The starting design is an antibody Fv against an NlpC/P60 family protein from Actinomycetes. All structures and binding outcomes here are computed predictions, not measurements.

Target: MASPAQGTTLTRAEKVRHAYRIARNQLGDPYRYGAAGPRAFDCSGLSYYSYHRAGFWRLPRTSSRQARFARHIHRSRMRLGDLVFFYGGGGVYHVAMFAGWHNGHRIIIHSPHPGARVRRERIWTQNWFAGTLR

Starting design: VH: EVQLVESGPGLVQPSQSLSITCTVSGFSHDKYVDHWVRQSPGKGLEWLGVINYDDDVSYNAAFISRLSITKDNSKSQVFFKMNSLQPNDTAVYYCDRRDLVSRGEKYWGQGTLVTVSA VL: DVLMTQSPLSLPVSLGDQASISCRSSQTLLDPFGHSMLEWYLQKPGQSPKLLIYKAPNRAYGVPDRFSGSGSGTDFTLKISRVEAEDLGVYYCFQPVHSPQTFGGGTKLEIK

Backbone model:
């Protein structure tokens, strides 16, 4: 098991930042439906893998269940690694991790779709909300 | 059971303002968005705007100069205000809530007819 | 604004028939995550609209499997394999991707 031991002094905020660094290490890994690592991911598989390895053992597997599980926070309070949930007619259908700002645009890291790789990109829609495990 | 109830004036004079209150009951979490939609005779459905739990709004640009959507989470109410009504604003006005963390659940009010007199 | 064009405008059927309704958008509804973000609604007489289909092929909760959605990008189809009396009403397609969000003009499914 590669996750930190429960006896560490890490706060929840520090664990979320660690999850972000784990996800960053997956840049370039291919998308695969149903995968949660170590070298291929679907959208929620990336967040699942990253958060579990950072010590959040109870994060659920699917994006909609992750959205239910995470605490809703205002967009302005996101920190690196916080979850970005995209939604449509059926509710949440995609999850990414907040990766900071670039030229005034919010950046995410995610595993977007078949044929793509884990990458950074700008949020392009208003149809999202933020969640945290901090 | 989730219920949405629109409460509006029924009849409005031209150039006056329309105010509708959508009251939500039976809903117990903060992961949702509320839409306003109207349906005019013969014209079908028009999306007017959306507000989320955190008061972020997005309006249909055709209405943005005269439309305001706000809410009071403590009362579970969403407020729709539209200024400068004309006869072609006669429609049934709906609020609907999209549950973002359930599978395909979308709750509509019964709608309220607003007639703008000629 | 994204124009949503439905055809036919009226579709008379007999009960038990297959029905097919078309929707075309003036811009792609494919999002950067690979989903075609097209919804279908049914409005029965005297009722509020009800979501049937989201993300093009996905049935909403409680929607019978005789309803199926297909298509991607700009061209979409709703099929009803065996029309029942409870299926009568007006069908609307809807896109939530581009602002303003827009509905199609409707297709009335009615008895011959």
């Amino acid at each position: 098991m590669a996750s930190p031991a429960q006896g560490t002094t890490l706060t929840r905020a520090e664990k979320v930042r660690h999850a972000y660094r784990i996800a960053r290490n997956q840049l370039g890994d291919p998308y695969r439906y149903g995968a949660a690592g170590p070298r291929a991911f679907d959208c929620s598989g990336l967040s699942y893998y990253s958060y579990h390895r950072a010590g959040f053992w109870r994060l659920p597997r699917t994006s909609s269940r992750q959205a239910r599980f995470a605490r809703h926070i205002h967009r302005s309070r996101m920190r690196l690694g916080d979850l970005v949930f995209f939604y449509g007619g059926g509710g949440v259908y995609h999850v990414a991790m907040f990766a900071g700002w670039h030229n005034g645009h919010r950046i995410i890291i995610h595993s977007p779709h078949p044929g793509a790789r884990v990458r950074r990109e700008r949020i392009w829609t208003q149809n999202w909300f933020a969640g945290t495990l901090r | 059971e989730v219920q949405l109830v629109e409460s509006g004036p029924g009849l409005v004079q031209p150039s006056q303002s329309l105010s509708i209150t959508c009251t939500v009951s039976g809903f117990s979490h903060d992961k949702y968005v509320d839409h306003w939609v109207r349906q005019s005779p013969g014209k079908g459905l028009e999306w007017l705007g959306v507000i989320n739990y955190d008061d972020d709004v997005s309006y249909n640009a055709a209405f943005i100069s005269r439309l305001s959507i706000t809410k009071d989470n403590s009362k579970s109410q969403v407020f729709f205000k539209m200024n400068s009504l004309q006869p072609n604003d006669t429609a049934v006005y709906y609020c609907d809530r999209r549950d973002l963390v359930s599978r395909g659940e979308k709750y509509w009010g019964q709608g309220t007819l607003v007639t703008v007199s000629a | 604004d994204v124009l949503m064009t439905q055809s036919p405008l009226s579709l008379p059927v007999s009960l038990g028939d297959q029905a097919s309704i078309s929707c075309r958008s003036s811009q792609t509804l494919l999002d950067p995550f690979g989903h075609s973000m097209l919804e279908w609604y049914l409005q029965k007489p005297g009722q509020s609209p009800k979501l049937l289909i989201y993300k093009a092929p996905n049935r909403a909760y409680g929607v019978p499997d005789r309803f199926s959605g297909s298509g991607s990008g700009t061209d979409f189809t709703l099929k009803i394999s065996r029309v029942e009396a409870e299926d009568l009403g007006v069908y609307y397609c809807f896109q939530p991707v581009h602002s303003p969000q827009t509905f199609g003009g409707g297709t009335k499914l009615e008895i011959k």

Numbering is sequential along each chain. Binder residues are labelled heavy or light, and all others belong to the target.

Heavy CDR1 and CDR2 lie along the target's Ala67 to Arg75 stretch, while heavy CDR3 reaches Arg68, Tyr87 and the glycine-rich loop that follows. Light CDR1 covers an aromatic patch that includes Tyr93, His94 and Trp124.

## Variant 1

Heavy Tyr53→Phe changes a ring resting on His72, and light Asp31→Glu lengthens a residue that hydrogen-bonds to Tyr93 and touches Trp124. The pair is predicted to leave binding about where it is, so the starting design remains the current lead. Both new residues keep the old contacts, suggesting that the tyrosine hydroxyl is dispensable.

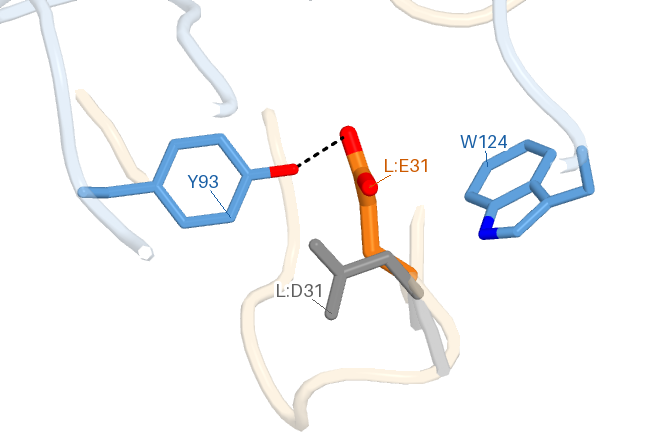
Light Asp31→Glu beside Tyr93 and Trp124, with the old side chain gray, the new one orange and target residues blue. Throughout, dashed lines are the polar contacts of just the one model drawn; the text counts only contacts that most of the models share.

## Variant 2

Heavy Val33→Tyr replaces a small side chain against Tyr87, and heavy Asp56→Leu replaces the salt-bridge partner of Arg75. According to the prediction, the binder becomes far worse at holding the target. No reliable bound arrangement emerges, so crowding near Tyr87 and the missing charge are only guesses at the cause.

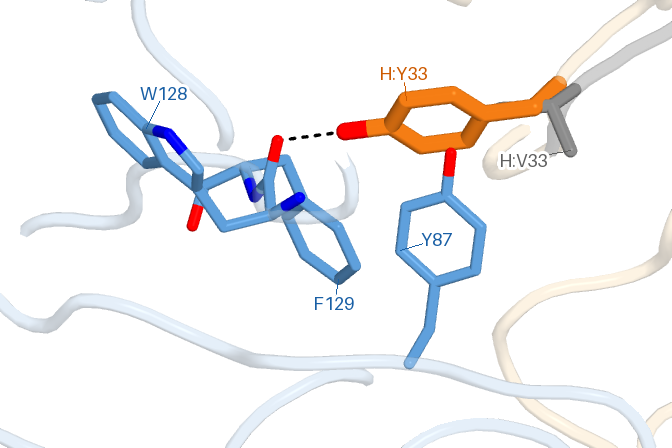
Heavy Val33→Tyr with Tyr87, Trp128 and Phe129.

## Variant 3

Heavy Arg98→Leu changes a residue that touches Gly89 and hydrogen-bonds to the Gly88 backbone. Heavy Val101→Met changes one lying against Ala67 and Arg68. This variant is predicted to bind more strongly and becomes the current lead.

Heavy Leu98 now meets Tyr87, heavy Met101 lies along Arg68, and heavy Asp56 gains a hydrogen bond to His74. Leucine may be easier to bury here than a charged arginine, though either substitution could supply the gain.

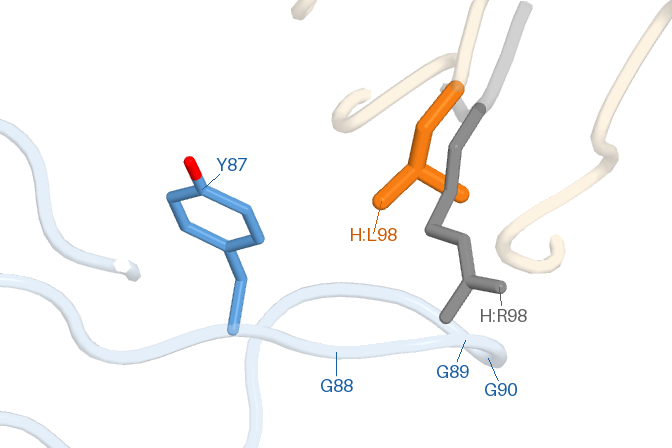
Heavy Arg98→Leu beside Tyr87 and Gly88 to Gly90.

## Variant 4

Heavy Ser58→Lys alters a contact with Gln126, and heavy Gly104→Asn adds a side chain where the backbone hydrogen-bonds to Gly90. In silico, affinity declines relative to the current lead. The lysine still touches Gln126 but brings positive charge near Arg75, and the asparagine finds no stable partner. Repulsion and a poorer loop fit are both plausible.

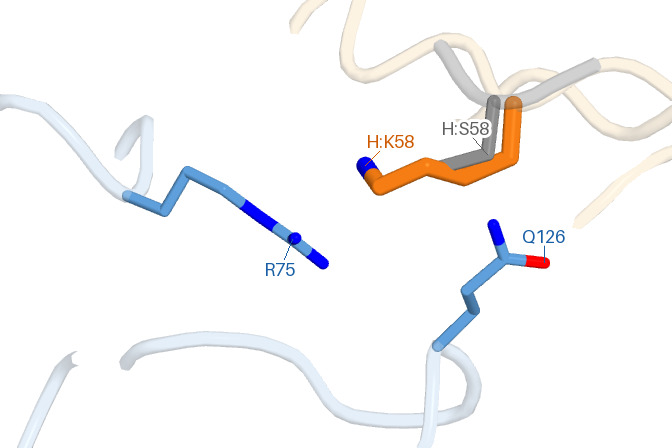
Heavy Ser58→Lys with Arg75 and Gln126.

## Variant 5

Light Glu39→Leu replaces a hydrogen-bond partner of the Gly89 backbone, and light Ser99→Gly removes a side chain bonded to Gln126. Predicted binding worsens. Leucine touches Gly89 but has no polar group to offer it, which may be the cost, although the glycine also lets go of Gln126.

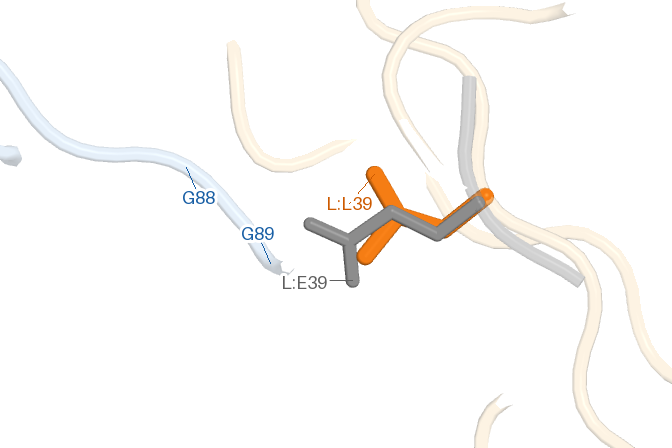
Light Glu39→Leu beside Gly88 and Gly89.

## Variant 6

Consider heavy Asp55→Tyr, at a position grazing His74, together with heavy Gly104→Tyr, at the backbone link to Gly90. The combination weakens modelled binding. Heavy Tyr55 remains peripheral, while heavy Tyr104 presses on Gly90 and Gly91. Heavy Asp56 also loses its Arg75 salt bridge, so the added bulk may be shifting the wider interface.

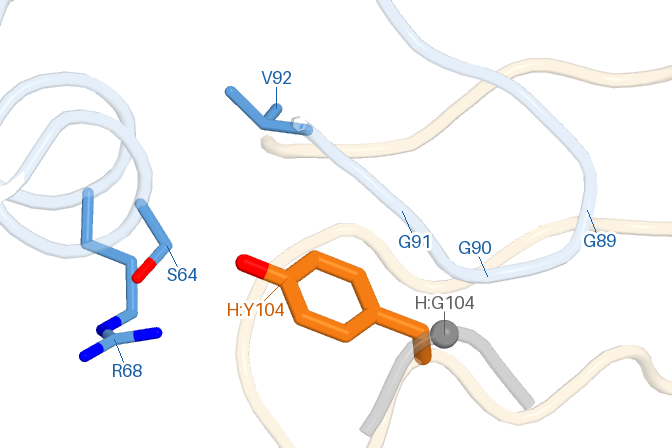
Heavy Gly104→Tyr with Ser64, Arg68 and Gly89 to Val92.

## Variant 7

Heavy Leu98→Phe enlarges the residue against Tyr87, and heavy Gly104→Asn again replaces the glycine bonded to Gly90. The prediction makes this binder far worse at holding the target.

The phenylalanine spreads across Tyr87 and the glycine-rich loop, and the asparagine bonds to the Gly90 backbone. Meanwhile, heavy Lys31 loses its bond to the Arg68 backbone. Extra local contact may come at the expense of the overall fit.

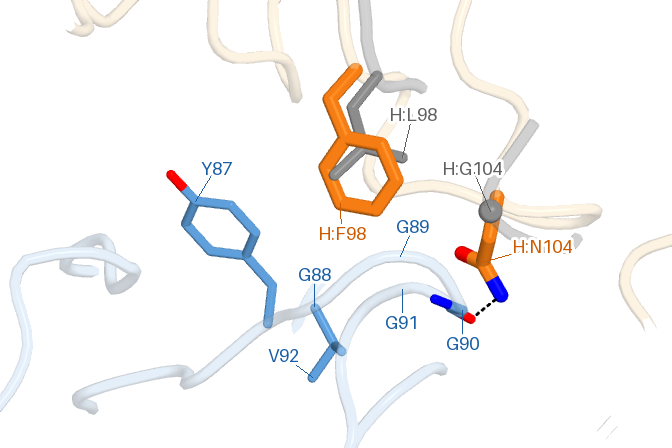
Heavy Leu98→Phe and heavy Gly104→Asn along Tyr87 to Val92.

## Variant 8

Heavy Ser58→Asn revisits the Gln126 contact, and light Pro96→Val changes a residue whose backbone hydrogen-bonds to Asn127. The variant shows stronger predicted binding, and it takes over as the current lead.

The asparagine keeps touching Gln126 without lysine's charge, but the valine only brushes Asn127. Light Val97 loosens from Trp124, and light Ser99 releases Gln126. These contacts do not explain the gain.

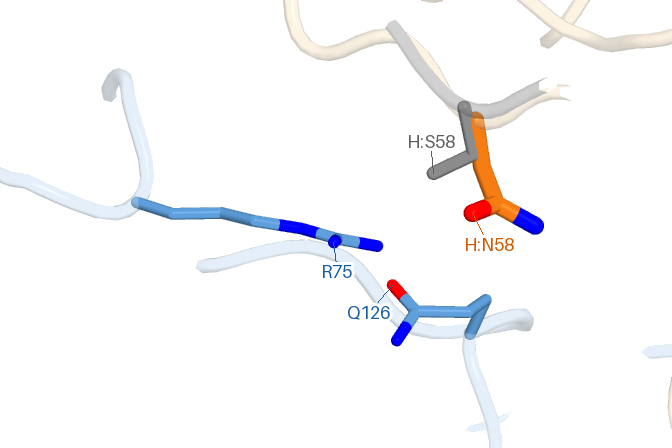
Heavy Ser58→Asn with Arg75 and Gln126.

## Variant 9

Heavy Val33→Gln changes the neighbor of Tyr87, and light Glu39→Tyr changes the partner of the Gly89 backbone. Computed affinity falls far below the current lead's, and the complex cannot be placed with confidence. Both replacements are larger, so crowding is a reasonable suspicion.

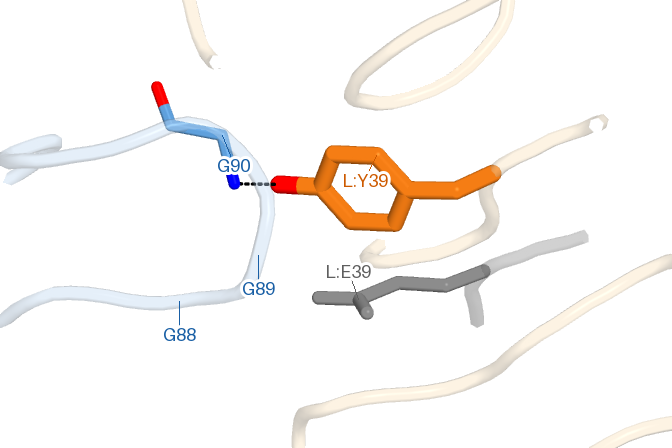
Light Glu39→Tyr beside Gly88, Gly89 and Gly90.

## Variant 10

Heavy Val33→Ala trims the side chain on Tyr87, and heavy Asp56→Ser changes a residue that, in the current lead, simply rests against Arg75. Predicted binding holds, and the lead is unchanged.

Both smaller residues keep their contacts, and heavy Asp54 forms a salt bridge with Arg75, perhaps compensating. Alanine's tolerance fits the idea that space at heavy position 33 is limited.

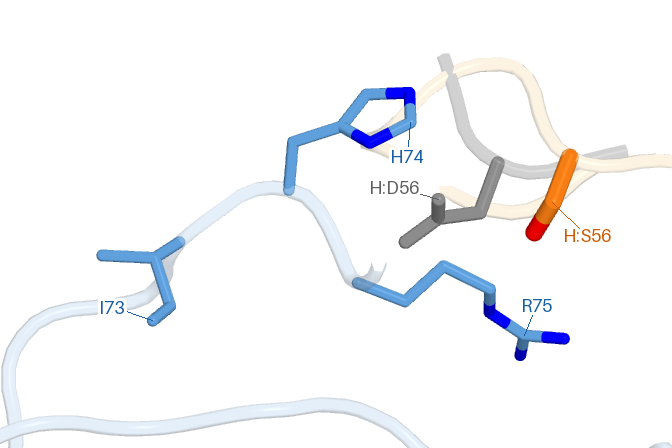
Heavy Asp56→Ser with Ile73, His74 and Arg75.

## Variant 11

Take heavy Met101→Asp, against Arg68, along with light Phe33→Gln, whose original ring nestles among Phe86, Tyr93, His94, His110 and Trp124. Together they lower predicted affinity.

The aspartate touches Arg68 without forming a salt bridge. The glutamine reaches His94, Pro112 and Trp124 but leaves the rest of the aromatic cluster, and heavy Lys31 loses its bonds to the target backbone. Lost ring packing is a likely contributor.

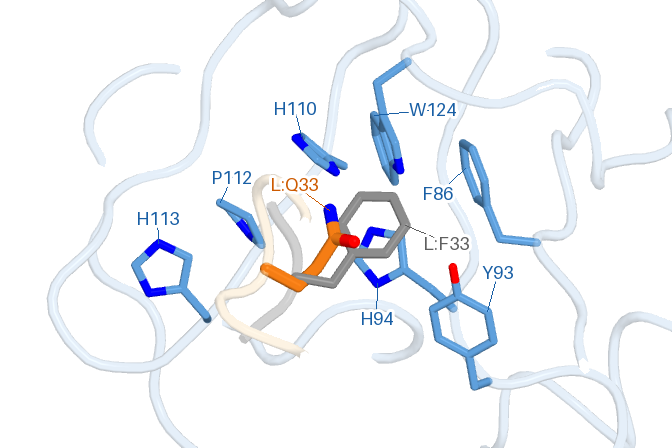
Light Phe33→Gln among Phe86, Tyr93, His94, His110, Pro112, His113 and Trp124.

## Variant 12

Light Tyr54→Gln replaces a framework ring lying on Gly89 and Gly90, and light Val97→Leu enlarges a residue at the edge of Trp124. According to the prediction, the binder's hold becomes much weaker. Glutamine retains only Gly90, while the leucine stays marginal. Glycines leave the backbone exposed, and a flat ring probably covers it better.

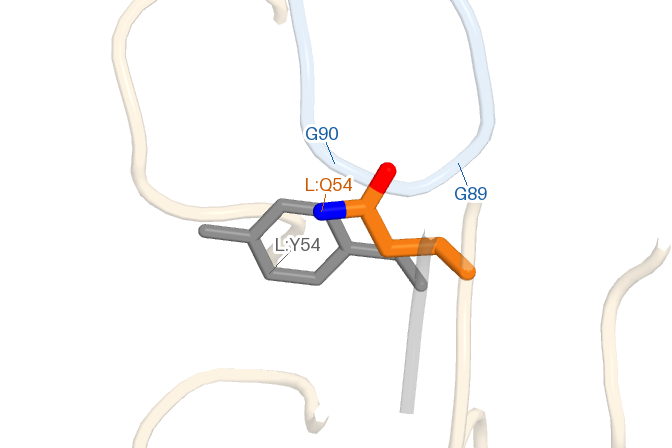
Light Tyr54→Gln beside Gly89 and Gly90.

## Variant 13

Heavy Asp55→Asn changes a residue with no lasting target contact, and heavy Arg103→Ser shortens one that skims Gly90. Expected binding is on par with the current lead, which stays.

Neither new residue engages the target further. Heavy Gly104 loses its Gly90 bond without evident cost, suggesting that the earlier trouble there has more to do with adding a side chain.

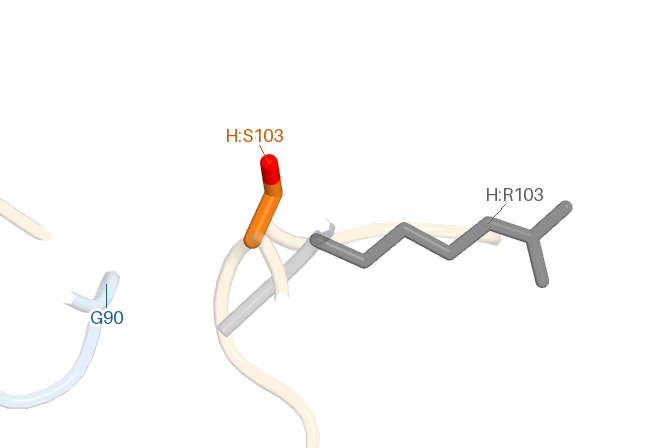
Heavy Arg103→Ser near Gly90.

## Variant 14

Light Asp31→Ile replaces the hydrogen-bond partner of Tyr93, and light Tyr54→Leu replaces the ring over Gly89 and Gly90. In silico, affinity declines. Both residues keep their neighbors, but isoleucine cannot bond to Tyr93 and leucine lacks a flat face. Either loss could be responsible.

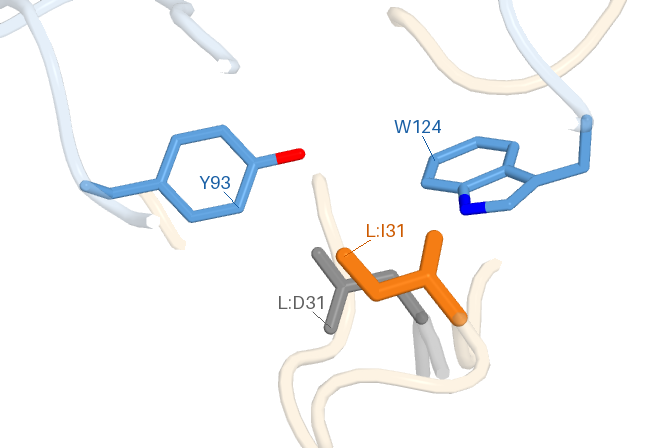
Light Asp31→Ile with Tyr93 and Trp124.

## Variant 15

Heavy Asp30→Glu lengthens a residue touching His72, and light Phe33→Glu puts a charge in place of the ring in the aromatic cluster. Modelled binding worsens.

Heavy Glu30 no longer holds the target. Light Glu33 bonds to His94 and touches Pro112, but gives up Phe86, Tyr93, His110 and Trp124. As with glutamine, a polar group seems a poor trade for that packing.

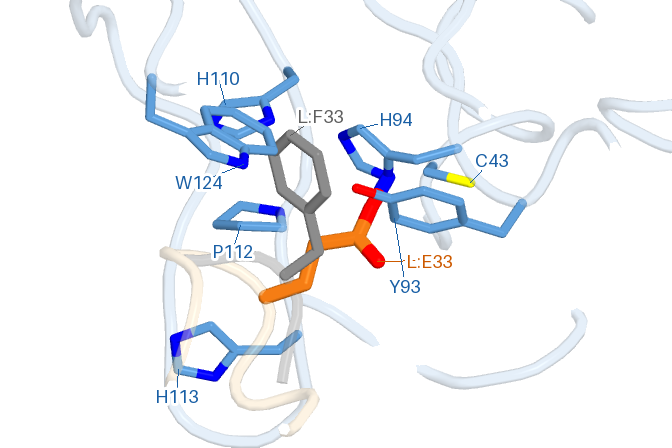
Light Phe33→Glu among Cys43, Tyr93, His94, His110, Pro112, His113 and Trp124.

## Variant 16

Consider heavy Ser102→Ala and light Gly34→Asp, at positions that only graze Arg68 and His113, respectively. They leave predicted binding about the same and are not carried forward. The alanine makes no persistent contact, while the aspartate hydrogen-bonds to His113. A bond at the rim may gain little over bonding to water.

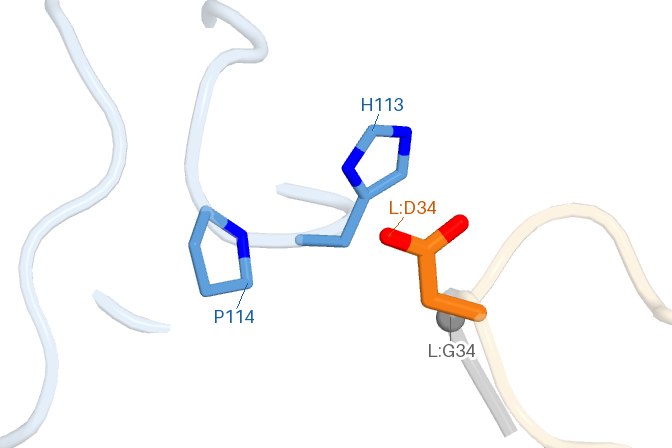
Light Gly34→Asp beside His113 and Pro114.

## Variant 17

Heavy Asp54→Ala trims a residue that bonds to His72 and touches His74. Light Asp31→Asn neutralizes the residue that bonds to Tyr93 and touches Trp124. The prediction makes this binder better at holding the target, and it becomes the current lead.

The alanine settles against His72 and Ile73, and heavy Asn52 takes over bonding to His72. Light Asn31 keeps the Tyr93 bond, and heavy Leu100 regains a backbone bond to Val92. Shedding charge while preserving hydrogen bonds may make the interface easier to bury, though the two effects cannot be separated.

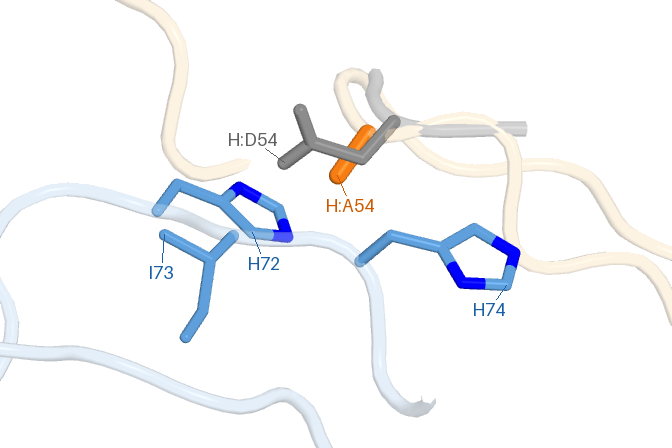
Heavy Asp54→Ala with His72, Ile73 and His74.

## The resulting design

The best design overall is variant 17, carrying heavy Asp54→Ala, Ser58→Asn, Arg98→Leu and Val101→Met, plus light Asp31→Asn and Pro96→Val. It is predicted to bind far better than the starting design, with a confidently modelled interface.

Final design: VH: EVQLVESGPGLVQPSQSLSITCTVSGFSHDKYVDHWVRQSPGKGLEWLGVINYADDVNYNAAFISRLSITKDNSKSQVFFKMNSLQPNDTAVYYCDRLDLMSRGEKYWGQGTLVTVSA VL: DVLMTQSPLSLPVSLGDQASISCRSSQTLLNPFGHSMLEWYLQKPGQSPKLLIYKAPNRAYGVPDRFSGSGSGTDFTLKISRVEAEDLGVYYCFQVVHSPQTFGGGTKLEIK

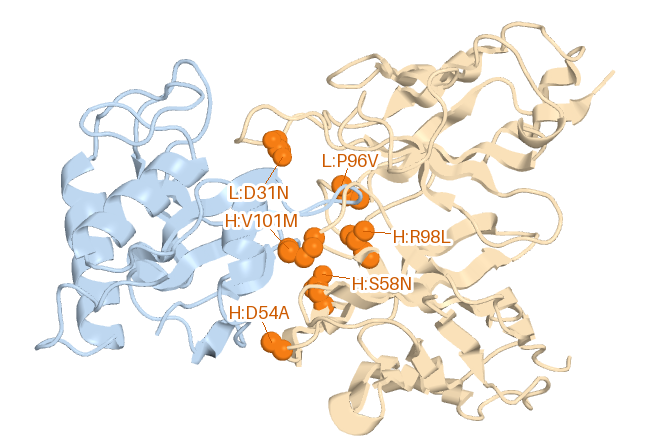
The final complex, with the target pale blue, the binder pale orange and side chains that differ from the start shown as orange spheres.

## What this target wants

Because the substitutions come in pairs, preferences at single positions are inferences. At the target's aromatic patch, the predictions favor a ring at light 33 and a hydrogen-bonding residue at light 31, with asparagine in the best design. Against the glycine-rich loop, they favor light Tyr54, light Glu39 and heavy Gly104.

Around Tyr87, they favor modest nonpolar side chains: valine or alanine at heavy 33 and leucine at heavy 98, alongside the untested heavy Leu100. Heavy Met101 lies along Arg68, and heavy Lys31, also untested, bonds to the nearby target backbone. From His72 to Arg75, the favored arrangement is a ring at heavy 53, alanine at heavy 54 and a small polar or acidic residue at heavy 56, with neutral asparagine at heavy 58 facing Gln126.

The predictions argue against added bulk near Tyr87 and the glycine-rich loop, positive charge near Arg75, and giving up the rings at light 33 and 54. Extra contacts alone are a poor guide to predicted binding.